The starting design was a 65-residue minibinder that sat against a bacterial head decoration protein by pairing its fourth strand with a target strand. Its third strand and its helix rested on the target's N-terminal loop.

Target sequence: MTTAFPPKDPAAVLDYQVDWSAWLAEGETINEGAVAIAAPGLTVNPAGKTTAVSGGKVTFWLGGGVAETFCDVSCQVTTSAGRTDRRTIPLRVAARSIT

Starting binder: SKKVVTINVKGNKATIEYDPDTGIASITLKVKEYDDPPGSTSFPASEEELDEYIEWAKEYLKEVS

Predicted starting complex, target first:
Amino acid sequence: MTTAFPPKDPAAVLDYQVDWSAWLAEGETINEGAVAIAAPGLTVNPAGKTTAVSGGKVTFWLGGGVAETFCDVSCQVTTSAGRTDRRTIPLRVAARSIT
Amino acid sequence: SKKVVTINVKGNKATIEYDPDTGIASITLKVKEYDDPPGSTSFPASEEELDEYIEWAKEYLKEVS
Repeated sequence: MTTAFPPKDPAAVLDYQVDWSAWLAEGETINEGAVAIAAPGLTVNPAGKTTAVSGGKVTFWLGGGVAETFCDVSCQVTTSAGRTDRRTIPLRVAARSIT
Repeated sequence: SKKVVTINVKGNKATIEYDPDTGIASITLKVKEYDDPPGSTSFPASEEELDEYIEWAKEYLKEVS
């Protein structure tokens, strides 16, 4: 029972964000080099895009996908307090409607 | 100016923002009151496409509620 992303067109290359702020304790920060993004069926950080951390928010880019599939996007963080956690967010790939 | 739509189903929340001056929409989803992190994305959109995302968000929140 986790959040989801809205449907993604296979041609879209978009930034996505997971906001860990409410999960973090006061003064706790996300270690920038210890973020892992996995999205089987999608392209993570295409064309030189990179995963970035700003405050409690992790931003990454996703591209590709096969229409009419569901992909699991996982975001794993390790914090300044040595806590590691991962959230898996479902994403449906679907061609955008024009009508 | 900026349009904001908030959908709440039993504490599960979707916020859809649209700025017609830039043509940029964003969708933020927060499911449950646990400390699960909300997810969001921003993207170019039209008002017609925004309606499709609003309908999707309503159905998703009903499903997870």

All structures and binding effects described here were computed by a model, and none was measured in an experiment.

On the binder, Pro38 and Ser40 made backbone hydrogen bonds to target Asp19 and Gln17, while Tyr53, Trp56 and Tyr60 covered the target's stretch from Ala4 to Pro7. Every change below was made in the binder, and each mutant was compared with the parent sequence, meaning the best design up to that point.

## Mutant 1: T41L

Thr41, on the pairing strand, lay against target Pro6 and Tyr16 and hydrogen-bonded to the backbone of target Asp15. With leucine there, the modelled interface deteriorated sharply, and the change was dropped. The model could no longer place the binder reliably. Leucine has no polar side-chain group, so losing that hydrogen bond was a plausible cause.

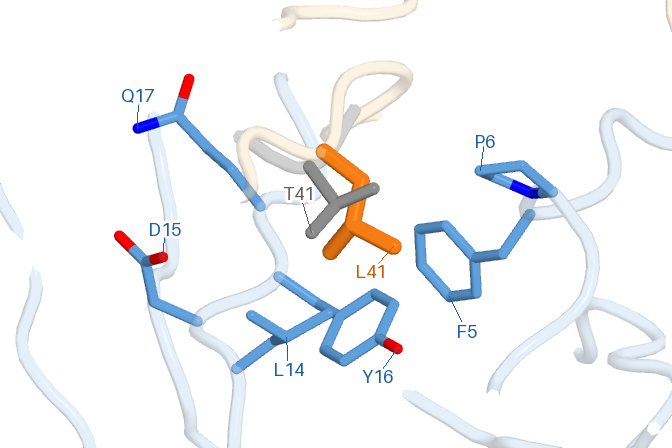
T41L laid onto the parent's pose, with the old side chain gray, the new one orange, and target residues including Pro6, Asp15 and Tyr16 blue. The close-ups each come from a single predicted structure, whose polar contacts are dashed; only those that persist from model to model count as bonds in the text.

## Mutant 2: G39L/Y53E

Gly39 only grazed target Thr3, Phe5 and Gln17, while Tyr53 rested on target Pro6 and Pro7 and bonded to the latter's backbone. The predicted effect was positive, and this became the parent sequence.

Leu39 reached target Thr3, Phe5, Val18 and Ile89, and Glu53 formed a salt bridge with target Arg96. Filling a largely hydrophobic space and pairing opposite charges could both have helped, but neither was tested alone.

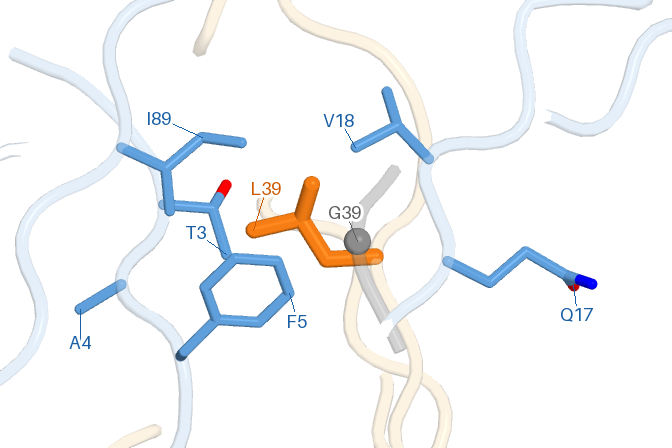
G39L among target Thr3, Phe5, Val18 and Ile89.

## Mutant 3: P37Y/P38K

Pro37 nestled against target Val18, Asp19, Trp20 and Arg87, and Pro38 both touched and paired with Asp19. By the model, this mutant was far less likely to bind, and it was discarded. No dependable arrangement emerged. The two rigid prolines may have shaped the entry to the pairing strand, or tyrosine may have been too bulky.

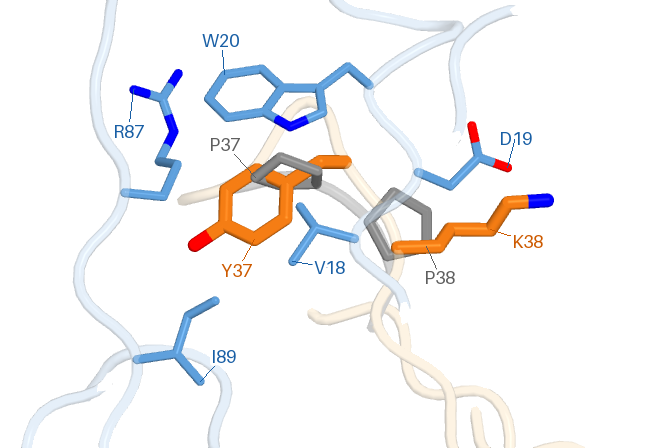
P37Y/P38K near target Val18, Asp19, Trp20 and Arg87.

## Mutant 4: P38I

Here Pro38, the partner of target Asp19, was replaced alone. The predicted effect was strongly negative, so proline stayed. Ile38 kept the backbone hydrogen bond but lost the packing against Asp19, and target Arg87 switched its salt bridge from binder Asp35 to Asp36. That suggested the preceding loop, in this sequence, relied on the proline for its position.

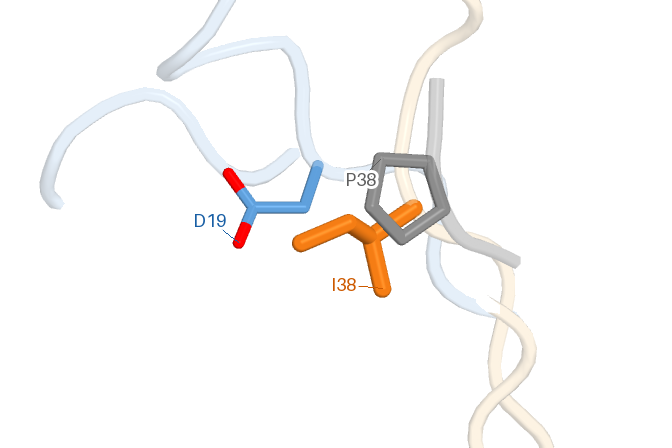
P38I beside target Asp19.

## Mutant 5: Y34P

Tyr34, in that loop, leaned on target Met1, Thr2 and Thr3. Proline left the modelled interface about as good as before, and the parent sequence was retained. Pro34 made no lasting target contact, and its neighbors lost some polar ones, so this hold on the target's extreme N-terminus appeared dispensable.

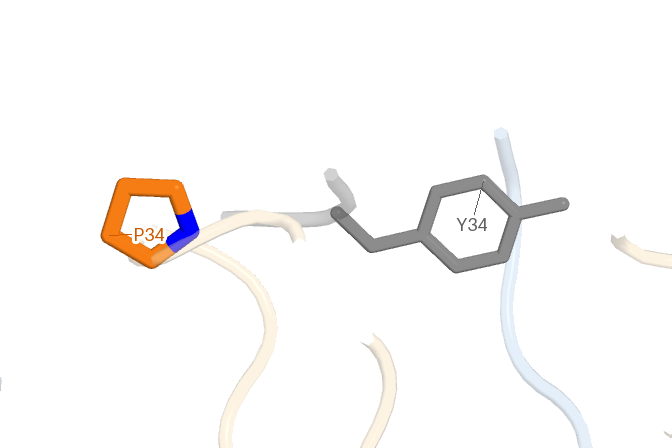
Y34P, with the old binder laid onto the new pose and no target residue close enough to draw.

## Mutant 6: P38I/Y60Q

This mutant replaced Pro38, opposite target Asp19, together with Tyr60, which touched target Ala4 and bonded to its backbone. The modelled interface deteriorated greatly, and neither change was kept. Ile38 held only its backbone bond, and Gln60 scarcely reached target Thr3 and Ala4. Since P38I had already done poorly alone, the cost of Y60Q remained unclear.

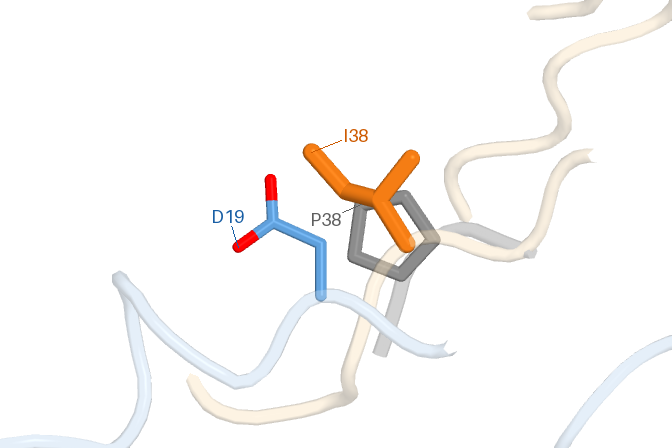
The P38I change of this pair, next to target Asp19.

## Mutant 7: S40P

Ser40 held target Gln17 through backbone pairing and a further hydrogen bond. Proline made binding much less likely, by the model, and was rejected. The binder had no trustworthy placement. Proline lacks a backbone amide hydrogen, so it probably broke the strand pairing.

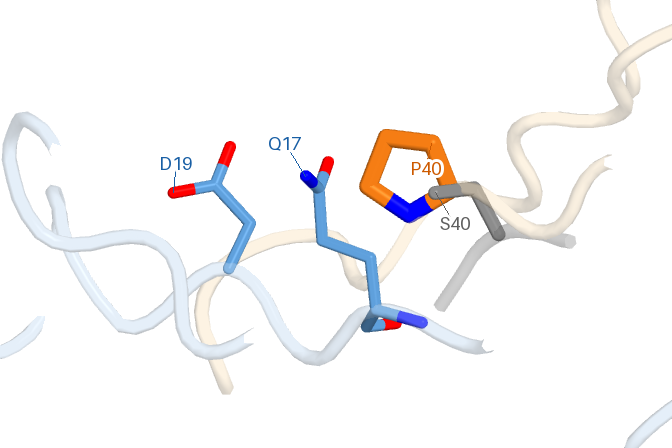
S40P laid onto the parent's pose, near target Gln17 and Asp19.

## Mutant 8: D35G

Asp35 engaged target Arg87 with a salt bridge and a backbone hydrogen bond. This change had a negative predicted effect and was not kept. Gly35 hardly met Arg87, and binder Ser42 lost its pairing with target Asp15. The missing charge, a floppier loop, or both could have been responsible.

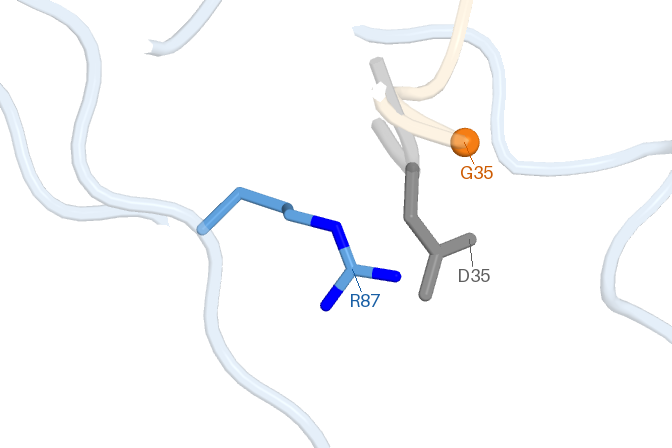
D35G beside target Arg87.

## Mutant 9: T41R

Thr41 still touched target Pro6 and Tyr16 and bonded to the Asp15 backbone. With arginine, the modelled interface improved, giving a new parent sequence.

Arg41 lay along target Pro6, Leu14 and Tyr16 and hydrogen-bonded to the backbone of Pro7. Its long stem offered packing while its tip supplied a polar anchor, a combination leucine could not provide. It came close to the like charge of target Arg96, which a new salt bridge from binder Glu52 to Arg96 may have offset.

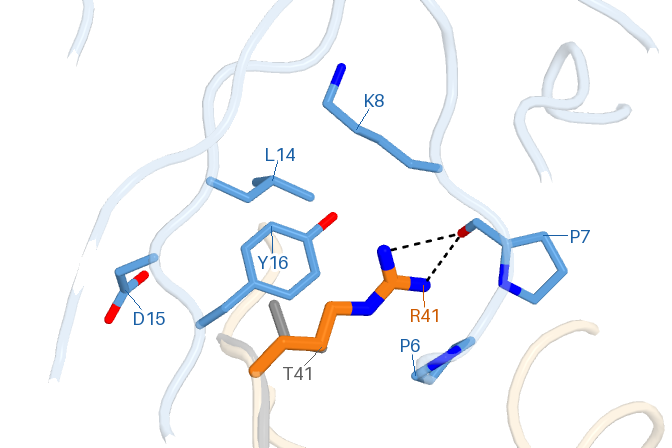
T41R among target Pro6, Pro7, Leu14 and Tyr16.

## Mutant 10: S26R/S42G

Ser26, on the third strand, had no regular target partner, and Ser42 paired with the backbone of target Asp15. The model rated this mutant more likely to bind, and both changes were carried forward. Arg26 formed a salt bridge with Asp15, while Gly42 preserved the pairing. The new charge pair was the most visible explanation, although glycine's share was not separated.

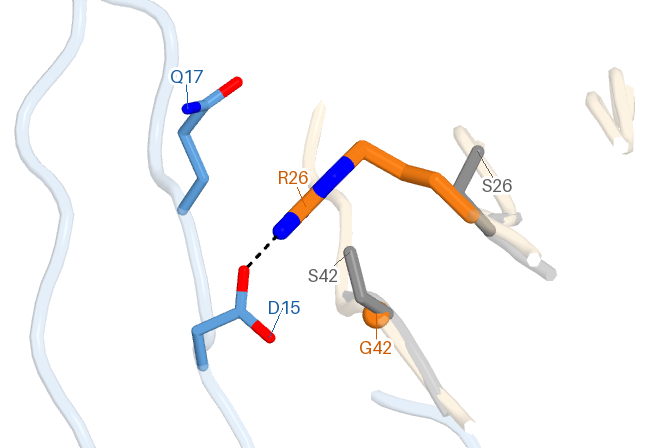
S26R/S42G near target Asp15 and Gln17.

## Mutant 11: E33R/Y34P/D36E/P38I

Glu33 had no stable target contact, Tyr34 covered target Met1 to Thr3, Asp36 hydrogen-bonded to target Thr3, and Pro38 sat on target Asp19. Together the changes had a positive predicted effect, and all four entered the parent sequence.

Arg33 and Glu36 only brushed the target, Pro34 made no steady contact, and Ile38 kept the backbone bond. Elsewhere, binder Ile27 and Trp56 gained packing on target Pro6 and Phe5, respectively, while binder Leu29 and Leu39 lost some. These contacts did not explain the gain. P38I had been very unfavorable alone and Y34P neutral, so the surrounding sequence apparently mattered.

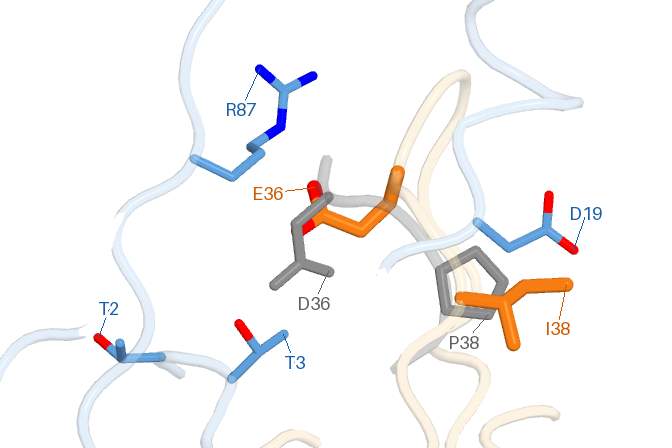
D36E/P38I with target Thr2, Thr3, Asp19 and Arg87.

## Mutant 12: S40Y/G42H/E53L/Y60L

Ser40 and Gly42 paired with target Gln17 and Asp15, Glu53 skimmed target Pro6 and Arg96, and Tyr60 held target Thr3 and Ala4. The modelled interface deteriorated severely, and the set was dropped. With no credible pose, blame could not be assigned. Crowding along the strand and losing tyrosine's hydrogen bond were both candidates.

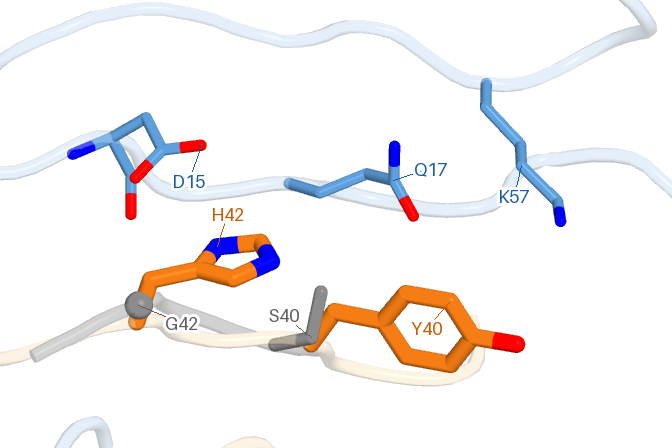
S40Y/G42H near target Asp15, Gln17 and Lys57.

## Mutant 13: R26S/P37E

Arg26 formed the salt bridge to target Asp15, and Pro37 fitted against target Val18, Trp20 and Arg87. Binding became far less likely in the model, so the parent sequence stood. Ser26 lost the bridge, and Glu37 left proline's site to bond with target Thr3. That new contact probably could not repay the loss of both a charge pair and hydrophobic packing.

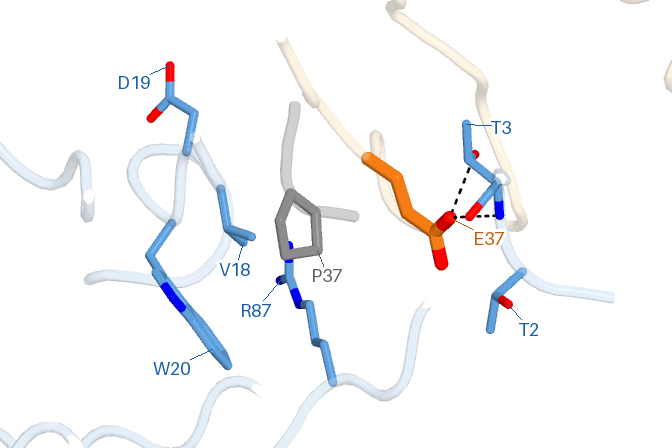
P37E with target Thr3, Val18, Trp20 and Arg87.

## Mutant 14: R41W

Arg41 spanned target Pro6, Leu14 and Tyr16 and bonded to the Pro7 backbone. Tryptophan had a large negative predicted effect and was set aside. It packed against target Phe5, Pro6 and Tyr16 but made no hydrogen bond to the target backbone. As with leucine, hydrophobic bulk seemed a poor substitute for a polar anchor.

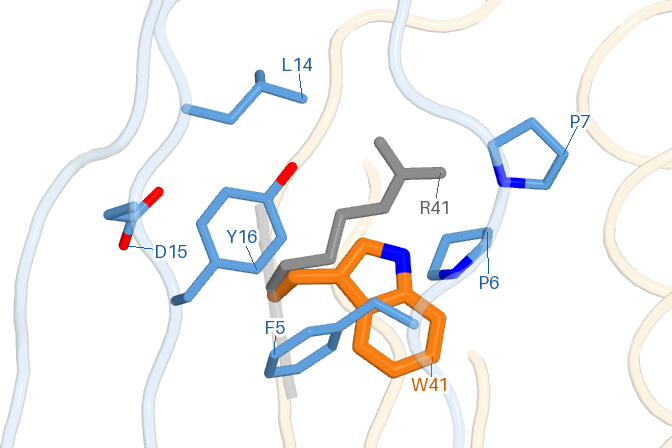
R41W among target Phe5, Pro6, Pro7 and Tyr16.

## Mutant 15: I38T/R41H/G42S/V64I

Ile38 and Gly42 paired with target Asp19 and Asp15, Arg41 was anchored to target Pro7, and Val64 lightly touched target Met1 and Thr2. The modelled interface deteriorated markedly, and none of the changes was adopted.

Thr38 kept its pairing and Ile64 gained packing on Met1, but Ser42 lost its backbone bond. His41 touched target Pro6 and Tyr16 without bonding to Pro7. That fitted the pattern at position 41, though the other changes could have contributed.

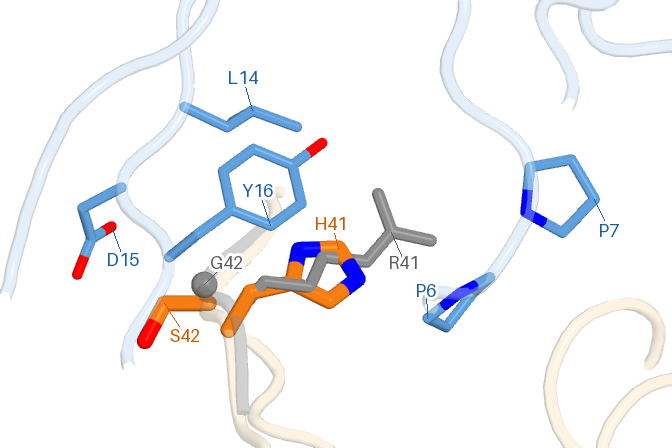
R41H/G42S near target Pro6, Pro7, Asp15 and Tyr16.

## Mutant 16: D35Y/R41V/E49D/W56F

Asp35 rested on target Trp23, Arg41 bonded to target Pro7, Glu49 touched target Ile98, and Trp56 covered target Phe5 to Pro7. The predicted effect was heavily negative, leaving the parent sequence in place.

Tyr35 still met Trp23, but Asp49 lost Ile98 and Phe56 lost Phe5. Val41 kept arginine's packing partners without its hydrogen bond. The missing anchor was again a suspect, alongside the helix's reduced coverage.

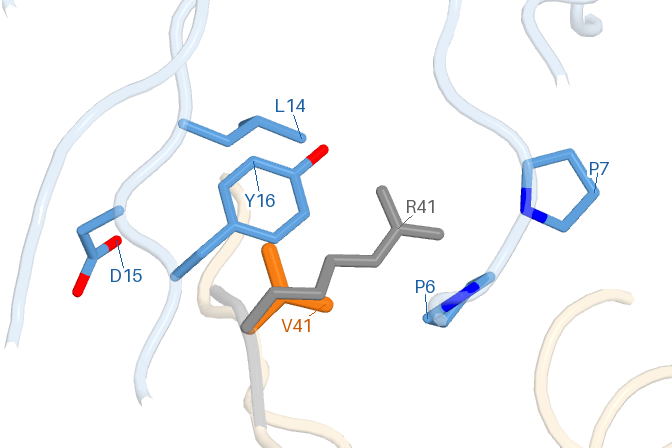
R41V among target Pro6, Pro7, Leu14 and Tyr16.

## The resulting design

The best design overall was mutant 11, which had a confidently modelled interface and was predicted to be far more likely to bind than the start. It carried S26R/E33R/Y34P/D36E/P38I/G39L/T41R/S42G/Y53E.

Final binder: SKKVVTINVKGNKATIEYDPDTGIARITLKVKRPDEPILSRGFPASEEELDEEIEWAKEYLKEVS

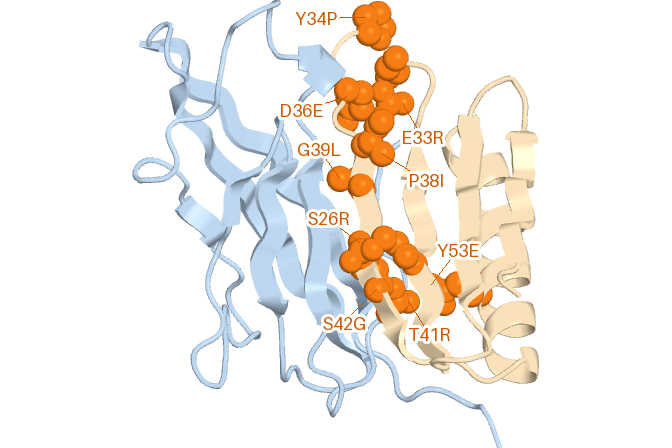
The whole final complex, with the target pale blue, the binder pale orange, and side chains that differ from the start as orange spheres.

The predictions favored a binder strand whose positions 38, 40 and 42 paired with the backbone of target Asp19, Gln17 and Asp15. The clearest side-chain preference was at binder position 41, for a residue that both packed against target Pro6 and Tyr16 and hydrogen-bonded to the target backbone. Arginine did this best among those tried.

With less direct evidence, they also favored a compact proline at 37 against target Val18 and Trp20, a hydrophobic leucine at 39 against target Phe5, Val18 and Ile89, and a positive charge at 26 facing target Asp15. Large aromatics at 56 and 60 covered the target's N-terminal loop.

The predictions argued against proline at 40, glycine at 35, and side chains at 41 that packed without making the hydrogen bond. Isoleucine at 38 was favorable only in company with changes to the preceding loop, so that stretch was best judged as a unit.